The target was the phosphonate C-P lyase system protein PhnG from Bacillota.

Target sequence: MRRRERTEILIQGSEDIAKEFAKEIAMKYKVTVIQKPESALVLLKTRETAKKSLFYLGEMLVTECTVQIQDSIGIGIVKGHREELAQSLAIIDAAYQADLGETRLWSHALENEKKNIQKNLQELNRSILRTKVNFETMDVQ

Starting minibinder: QEYSLVSVEIEKLDDGKYLVTAEFIPVDDPSSESIIITFEFKAPRLTPEAISRLLDMVLIYFDVVFGDN

This is the structural model for those sequences.
């Protein structure tokens, strides 16, 4: 499972899964905080191709956290003010970067949560179609 | 729509603070509008290790912006 996919599962799924994984790692390994959970703003713009003009789209509030386990850096970033989740994501990311044995045991839980997310999205799509609401989701591949 | 990273610009704001501007373009439609993300990066110095972390954050920020909450 790739970094992007597991991070999406941990953000879109139950927050308890991320917290439990991070807790397991923190109980067994030294976690050094490089950047404590902090709010930040991300600025978004587009560049119009014809005139090369910048067009401001807006700002997004995120929570950032950076940790280190052994010689590996982990980065957690999530939309909104979510300090515990950002820290949990950073710890999990560092655990994967350090190739800790616990990460190999998480595969089943992550695959199950992926199925739950897909089921919830299918149920949401059926609800939206019944109300005839145009719903457009942009995804970066 | 798939995007590729085409530039990263770094401006020093203060000791240990940098403004990072990253531009992404659509892979299969170069006439389409690009996406530009700007964020603050903190590090004592831009060592090779810090630059690696900065580039990693560029990609993560792109995923956060275009992912679901």
């Amino acid at each position: 499972m790739r970094r992007r996919e597991r991070t999406e599962i941990l953000i879109q799924g139950s927050e308890d899964i991320a917290k439990e994984f991070a807790k397991e790692i923190a109980m067994k390994y030294k976690v050094t905080v490089i950047q404590k959970p902090e709010s930040a703003l991300v600025l978004l713009k587009t560049r119009e191709t014809a005139k090369k003009s910048l067009f401001y789209l807006g700002e997004m509030l995120v929570t950032e956290c950076t940790v280190q386990i052994q010689d590996s850096i982990g980065i957690g970033i999530v939309k909104g003010h979510r300090e515990e989740l950002a820290q949990s994501l950073a710890i999990i990311d560092a655990a994967y970067q350090a190739d800790l044995g616990e990460t190999r045991l998480w595969s089943h839980a992550l695959e199950n949560e992926k199925k739950n997310i897909q089921k919830n999205l299918q149920e949401l799509n059926r609800s939206i179609l019944r109300t005839k609401v145009n719903f457009e989701t942009m995804d970066v591949q | 729509q798939e995007y590729s990273l085409v530039s990263v610009e770094i401006e020093k704001l203060d000791d240990g603070k940098y403004l990072v501007t990253a531009e992404f373009i659509p892979v299969d439609d170069p006439s389409s509008e690009s996406i530009i993300i700007t964020f603050e990066f903190k590090a004592p110095r831009l060592t090779p290790e810090a630059i690696s972390r900065l580039l990693d954050m560029v990609l993560i920020y792109f995923d956060v912006v275009f992912g679901d909450n």

All structures and effects on binding described here were computed, and none was tested experimentally.

The first step combined Q1L, I60K and V65I, and the computed result was weaker binding. The binder's I60 had rested against the target's R3, I75 and I77. Lysine hydrogen-bonded to the I75 backbone, but left I77 and brought a positive charge close to R3. That was the likeliest cost, since position 1 made no lasting contact and I65 still met the target's L44 and M60. The starting design remained the running best.

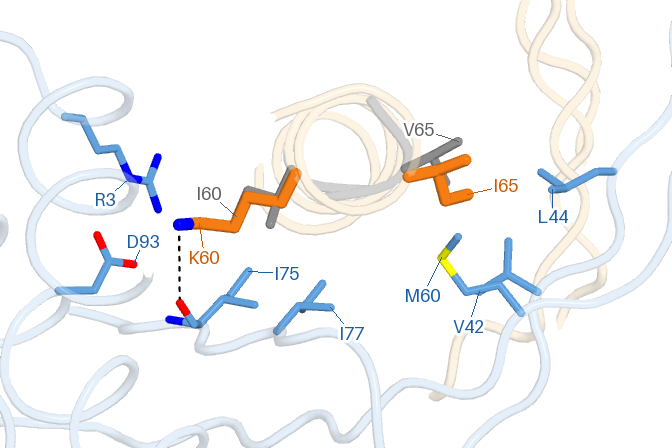
I60K and V65I near the target's R3, L44, M60, I75 and I77, with old side chains gray, new ones orange and target residues blue. These views use one predicted model apiece and draw its polar contacts as dashes; the description keeps to bonds found in a majority of the models.

With I36T, Y61E and D63E, affinity was expected to decrease, and the set was dropped. The variant could not be placed reliably, so only the old contacts offered clues. I36 had lain against the target's K45 and R47, Y61 against its V42, V62, E64 and I77, and D63 against its R4. A glutamate at 61, among hydrophobic groups and beside another acid, seemed unfavorable, though it was not tested alone.

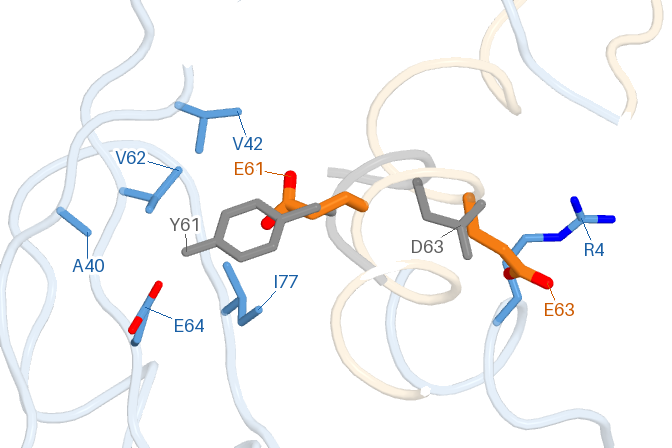
D63E and Y61E laid onto the earlier pose, with the target's R4, V42, V62, E64 and I77.

Next came V64Q, which lowered predicted affinity relative to the running best and was not kept. Glutamine preserved this helix position's contacts with the target's I77 and K79, and added a hydrogen bond to the I77 backbone. Presumably that bond did not repay the cost of taking an amide out of water.

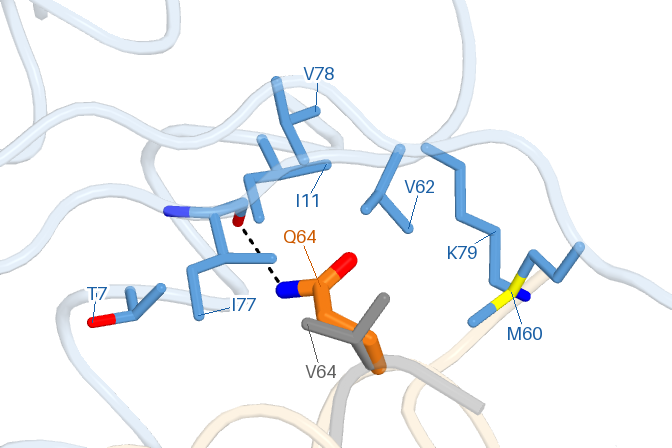
V64Q beside the target's M60, I77 and K79.

For D56W, binding was computed to be essentially unaltered. The helix exchanged a salt bridge to the target's R3 for tryptophan packing against R3 and Q97, perhaps an even trade. Aspartate stayed.

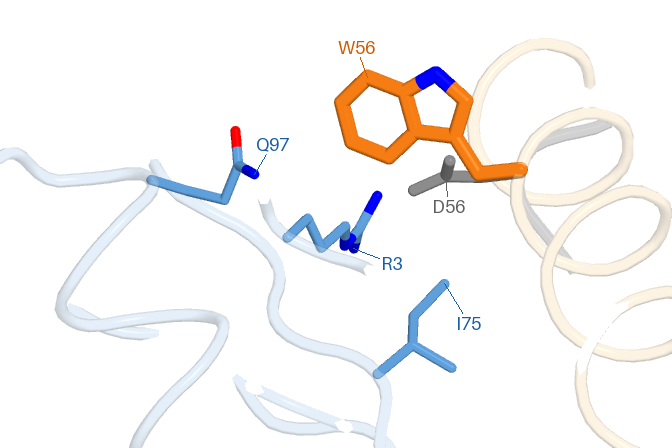
D56W with the target's R3, I75 and Q97.

With D68N, affinity was predicted to increase, making this the running best. Both side chains, in the binder's C-terminal tail, only grazed the target's Q12, while elsewhere binder E33 gained a hydrogen bond to target T46. The local contacts did not explain the gain, although removing a negative charge near the target's E8 may have helped.

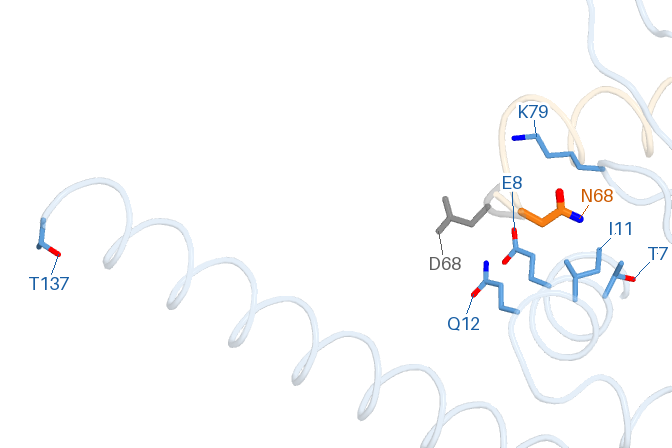
D68N near the target's E8, I11, Q12 and K79.

The next step brought I37F, K42T and M57I, which sharply lowered modeled affinity and were discarded. On the binder's third strand, F37 settled against the target's L44, but T42 lost the salt bridge to target E38. In the helix, I57 touched the target's I77 as well as I75, while binder Y61 stopped packing against target E64. The lost charge pair and a β-branched residue in the helix were both plausible causes.

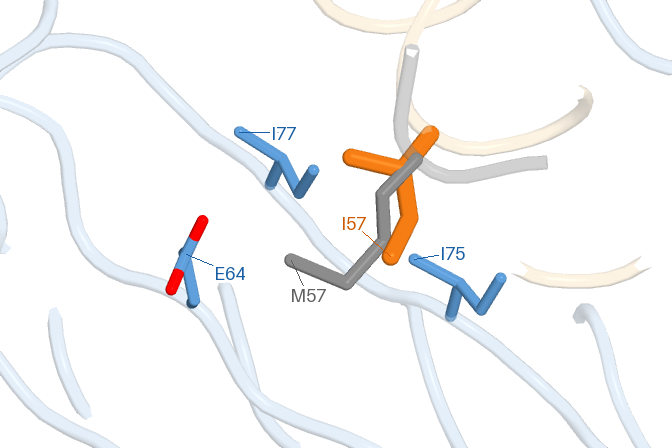
M57I with the target's E64, I75 and I77.

For Y61L, the computed result was tighter binding, and the mutation was carried forward. Leucine kept the contacts with the target's V42 and I77 but gave up those with V62 and E64, including tyrosine's hydrogen bond to E64. That bond was evidently dispensable, and a smaller, wholly nonpolar side chain may have fitted this hydrophobic patch more comfortably.

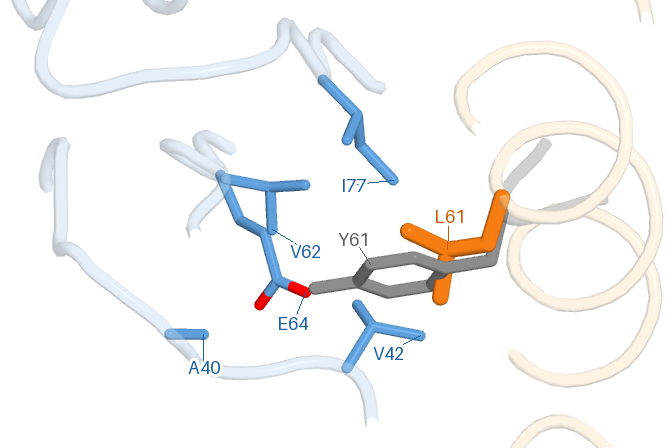
Y61L among the target's V42, V62, E64 and I77.

With E33P, T38I and N69Q, affinity was expected to rise, and all three joined the running best. N69 had lacked a stable partner, whereas the longer Q69 reached the target's I11 and K79 and hydrogen-bonded to the K79 backbone. I38 kept the main-chain bond to target L43 while its packing moved from L43 to K45. Position 33 only brushed the target before and after. The newly anchored tail was an attractive explanation, but the contributions could not be separated.

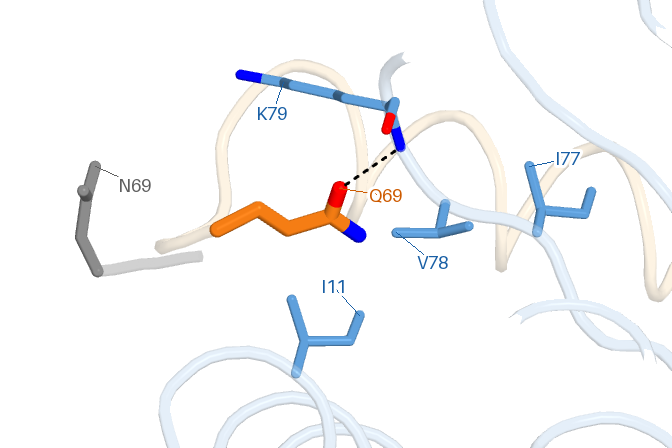
N69Q with the target's I11 and K79, the old binder laid onto the new pose.

Then came D14S, I36V and V65A, which neither raised nor lowered predicted affinity appreciably and were not adopted. Position 14 stayed out of the interface. V36 held its backbone bond to target K45 and traded packing against R47 for L54, while A65 still reached the target's L44 and M60. Binder I37, F39 and F66 gained contacts with target V42 or L44, possibly offsetting the smaller side chains and Q69's lost packing against target K79.

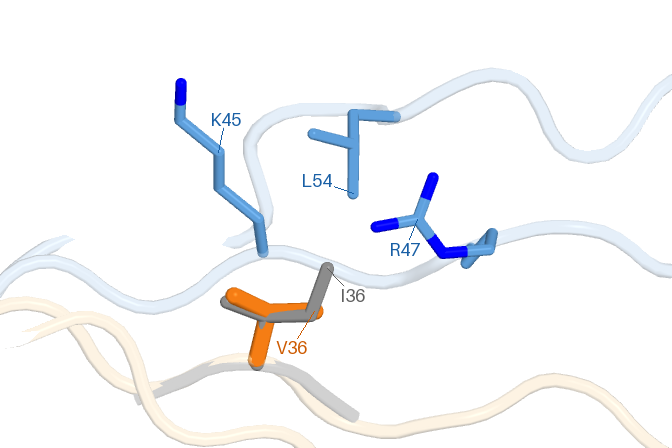
I36V with the target's K45, R47 and L54.

For I38L, V64Y and V65Y, binding was computed to be much weaker, and the set was rejected. The valines had together covered the target's L44, M60, I77 and K79. Now the binder shifted, with Y64 against target I11 and Y65 against M60 and K79, and the tail lost hydrogen bonds to target Q12 and K79. The rings were probably too bulky, although L38 also changed its target partner, from K45 to L43.

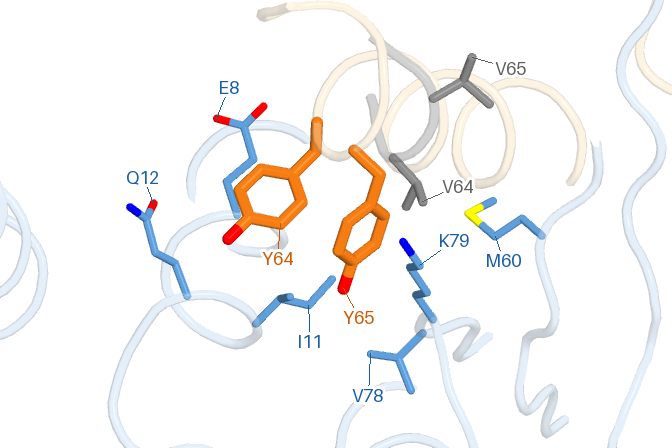
V64Y and V65Y near the target's I11, M60 and K79, the old binder laid onto the new pose.

With I37L, affinity was expected to stay put. Leucine leaned on the target's V42 and L44, which isoleucine had only skimmed, but the closer contact brought no evident benefit and I37 remained.

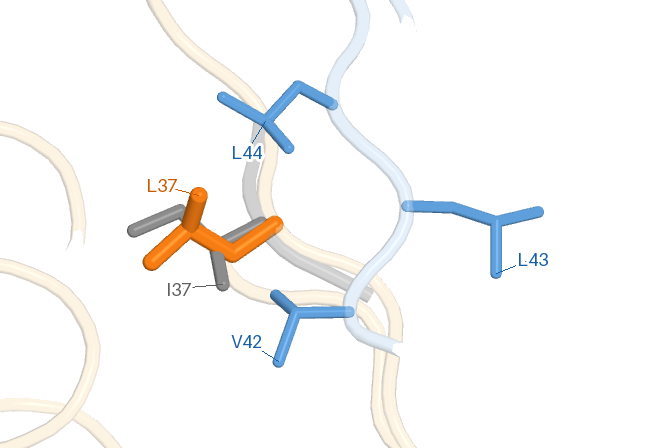
I37L beside the target's V42, L43 and L44.

P33L followed, leaving modeled affinity about level with the running best. Proline had lightly touched the target's T46, R47 and T49. Leucine lay against target E48, and binder S32 and S34 gained hydrogen bonds. Losing proline's rigidity may have canceled those gains, and P33 was retained.

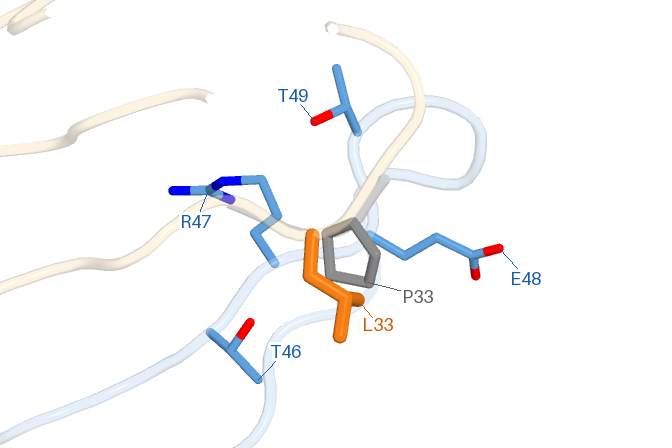
P33L with the target's T46, R47, E48 and T49.

For E49S, computed binding was effectively unchanged. Neither residue at this helix position engaged the target consistently, and glutamate stayed.

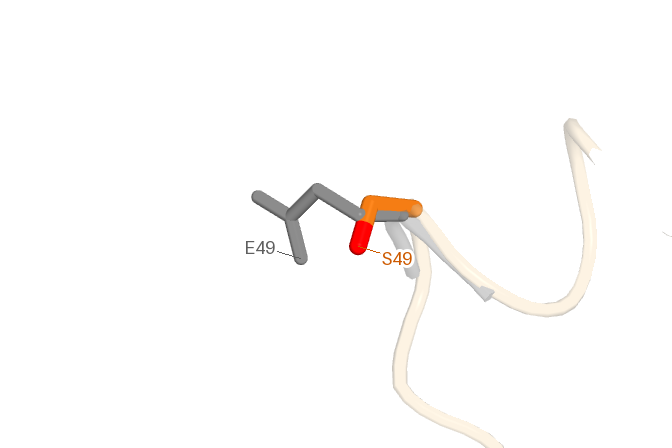
E49S, with no target residue near enough to draw.

With V64I, affinity was predicted to hold steady. Isoleucine met the target's M60, I77 and K79 just as valine had, suggesting room for an extra methyl group but no reward for it. Valine was kept.

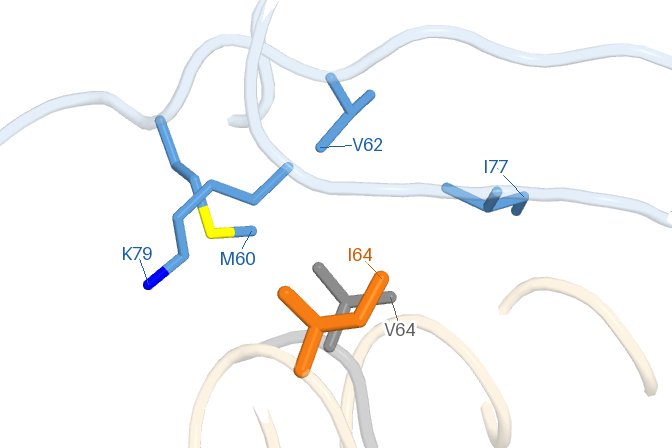
V64I among the target's M60, V62, I77 and K79.

Next was R45K, which left predicted affinity about where it was. The swap conserved the charge at a binder loop position with no persistent target contact either way, and it was not taken up.

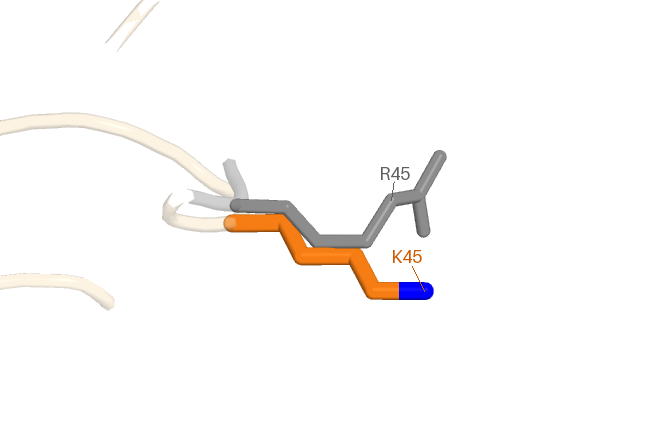
R45K, with no target residue within drawing range.

For E40L, the calculation gave much the same binding. Although it sat on the strand that paired with the target, neither side chain found a lasting partner there, so the added hydrophobicity apparently went unused. E40 remained.

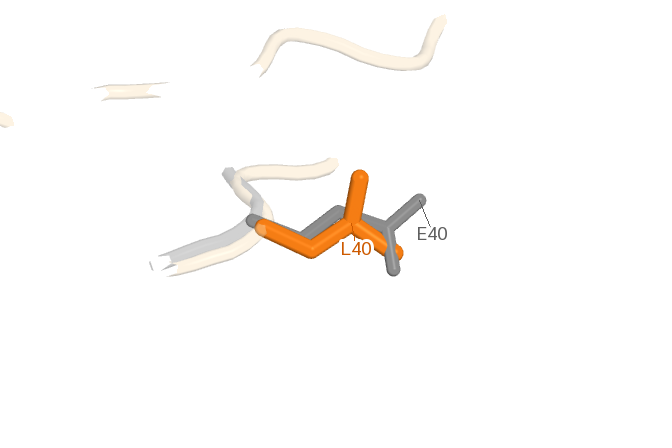
E40L, with no target residue close enough to show.

With E23L, S34D and I38L, affinity was expected to fall, and the running best stood. L23 lost the salt bridge to the target's R47. D34 formed one instead, but binder I36 no longer lay against that arginine. L38 kept its backbone bond and touched both L43 and K45 of the target. Relocating the acid may have disturbed the packing around R47, though a cost from L38 could not be excluded.

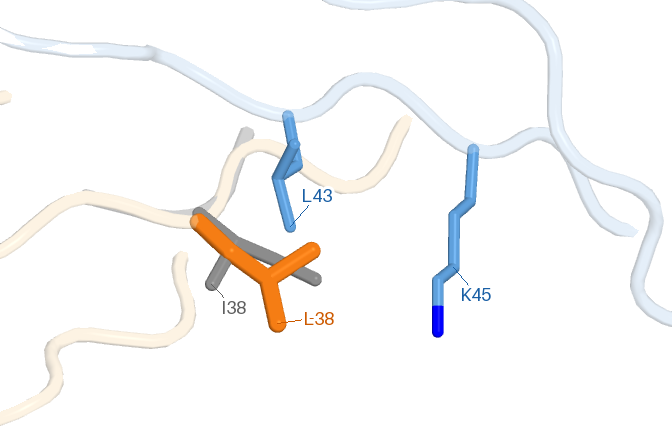
I38L with the target's L43 and K45.

Then came K42L, which lowered predicted affinity and was set aside. Leucine touched the target's Q35 but could not replace the salt bridge to E38, and binder I60 lost its contact with target R3. This single mutation suggested that the charge pair mattered, consistent with the earlier set containing K42T.

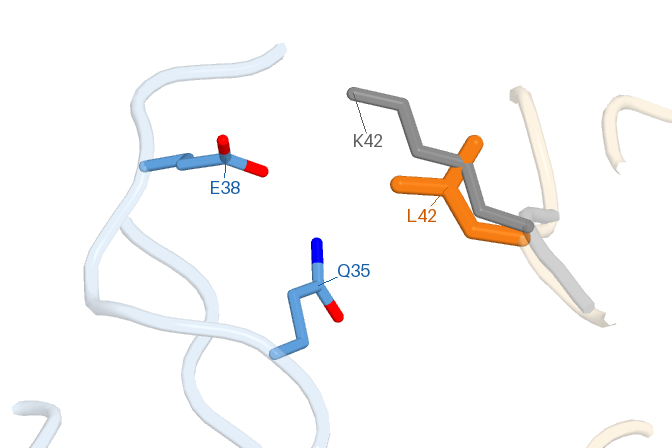
K42L with the target's Q35 and E38.

The best design overall carried E33P, T38I, Y61L, D68N and N69Q. It had a confidently modeled interface and was predicted to bind far better than the start.

Final sequence: QEYSLVSVEIEKLDDGKYLVTAEFIPVDDPSSPSIIIIFEFKAPRLTPEAISRLLDMVLILFDVVFGNQ

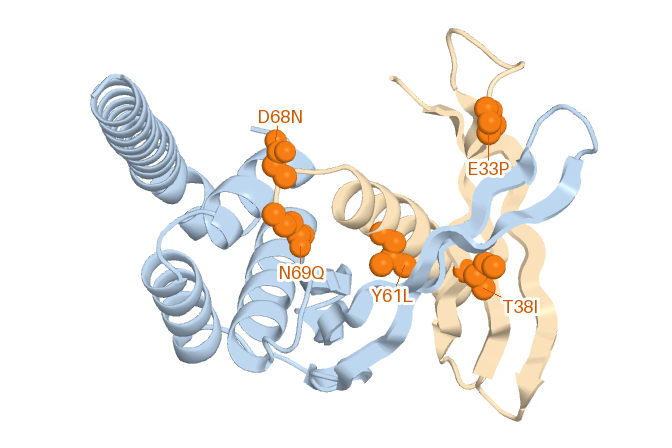
The final complex, with the target pale blue, the binder pale orange and side chains that differ from the start as orange spheres.

The predictions favored a binder whose strand paired, through the backbones of S34, I36 and I38, with the target's R47, K45 and L43, and whose helix laid aliphatic side chains on the target's sheet. Binder M57, I60 and L61 covered the target's I75, I77 and V42, with leucine preferred to tyrosine at 61. Compact nonpolar residues at 64 and 65 covered the target's L44, M60, I77 and K79, with valine and isoleucine about equal at 64.

Around that core, the favored design kept complementary charges: binder K42 opposite target E38, the best-supported pair, and binder E23, D56 and D63 opposite target R47, R3 and R4, although tryptophan served as well at 56. Neutral amides at 68 and 69 suited the tail, while single changes at 33, 37, 40, 45 and 49 offered nothing. The predictions argued against removing the lysine at 42 or putting glutamine at 64 and, less certainly because the mutations came in groups, against charges at 60 or 61, tyrosines at 64 and 65, and moving the acid from 23 to 34.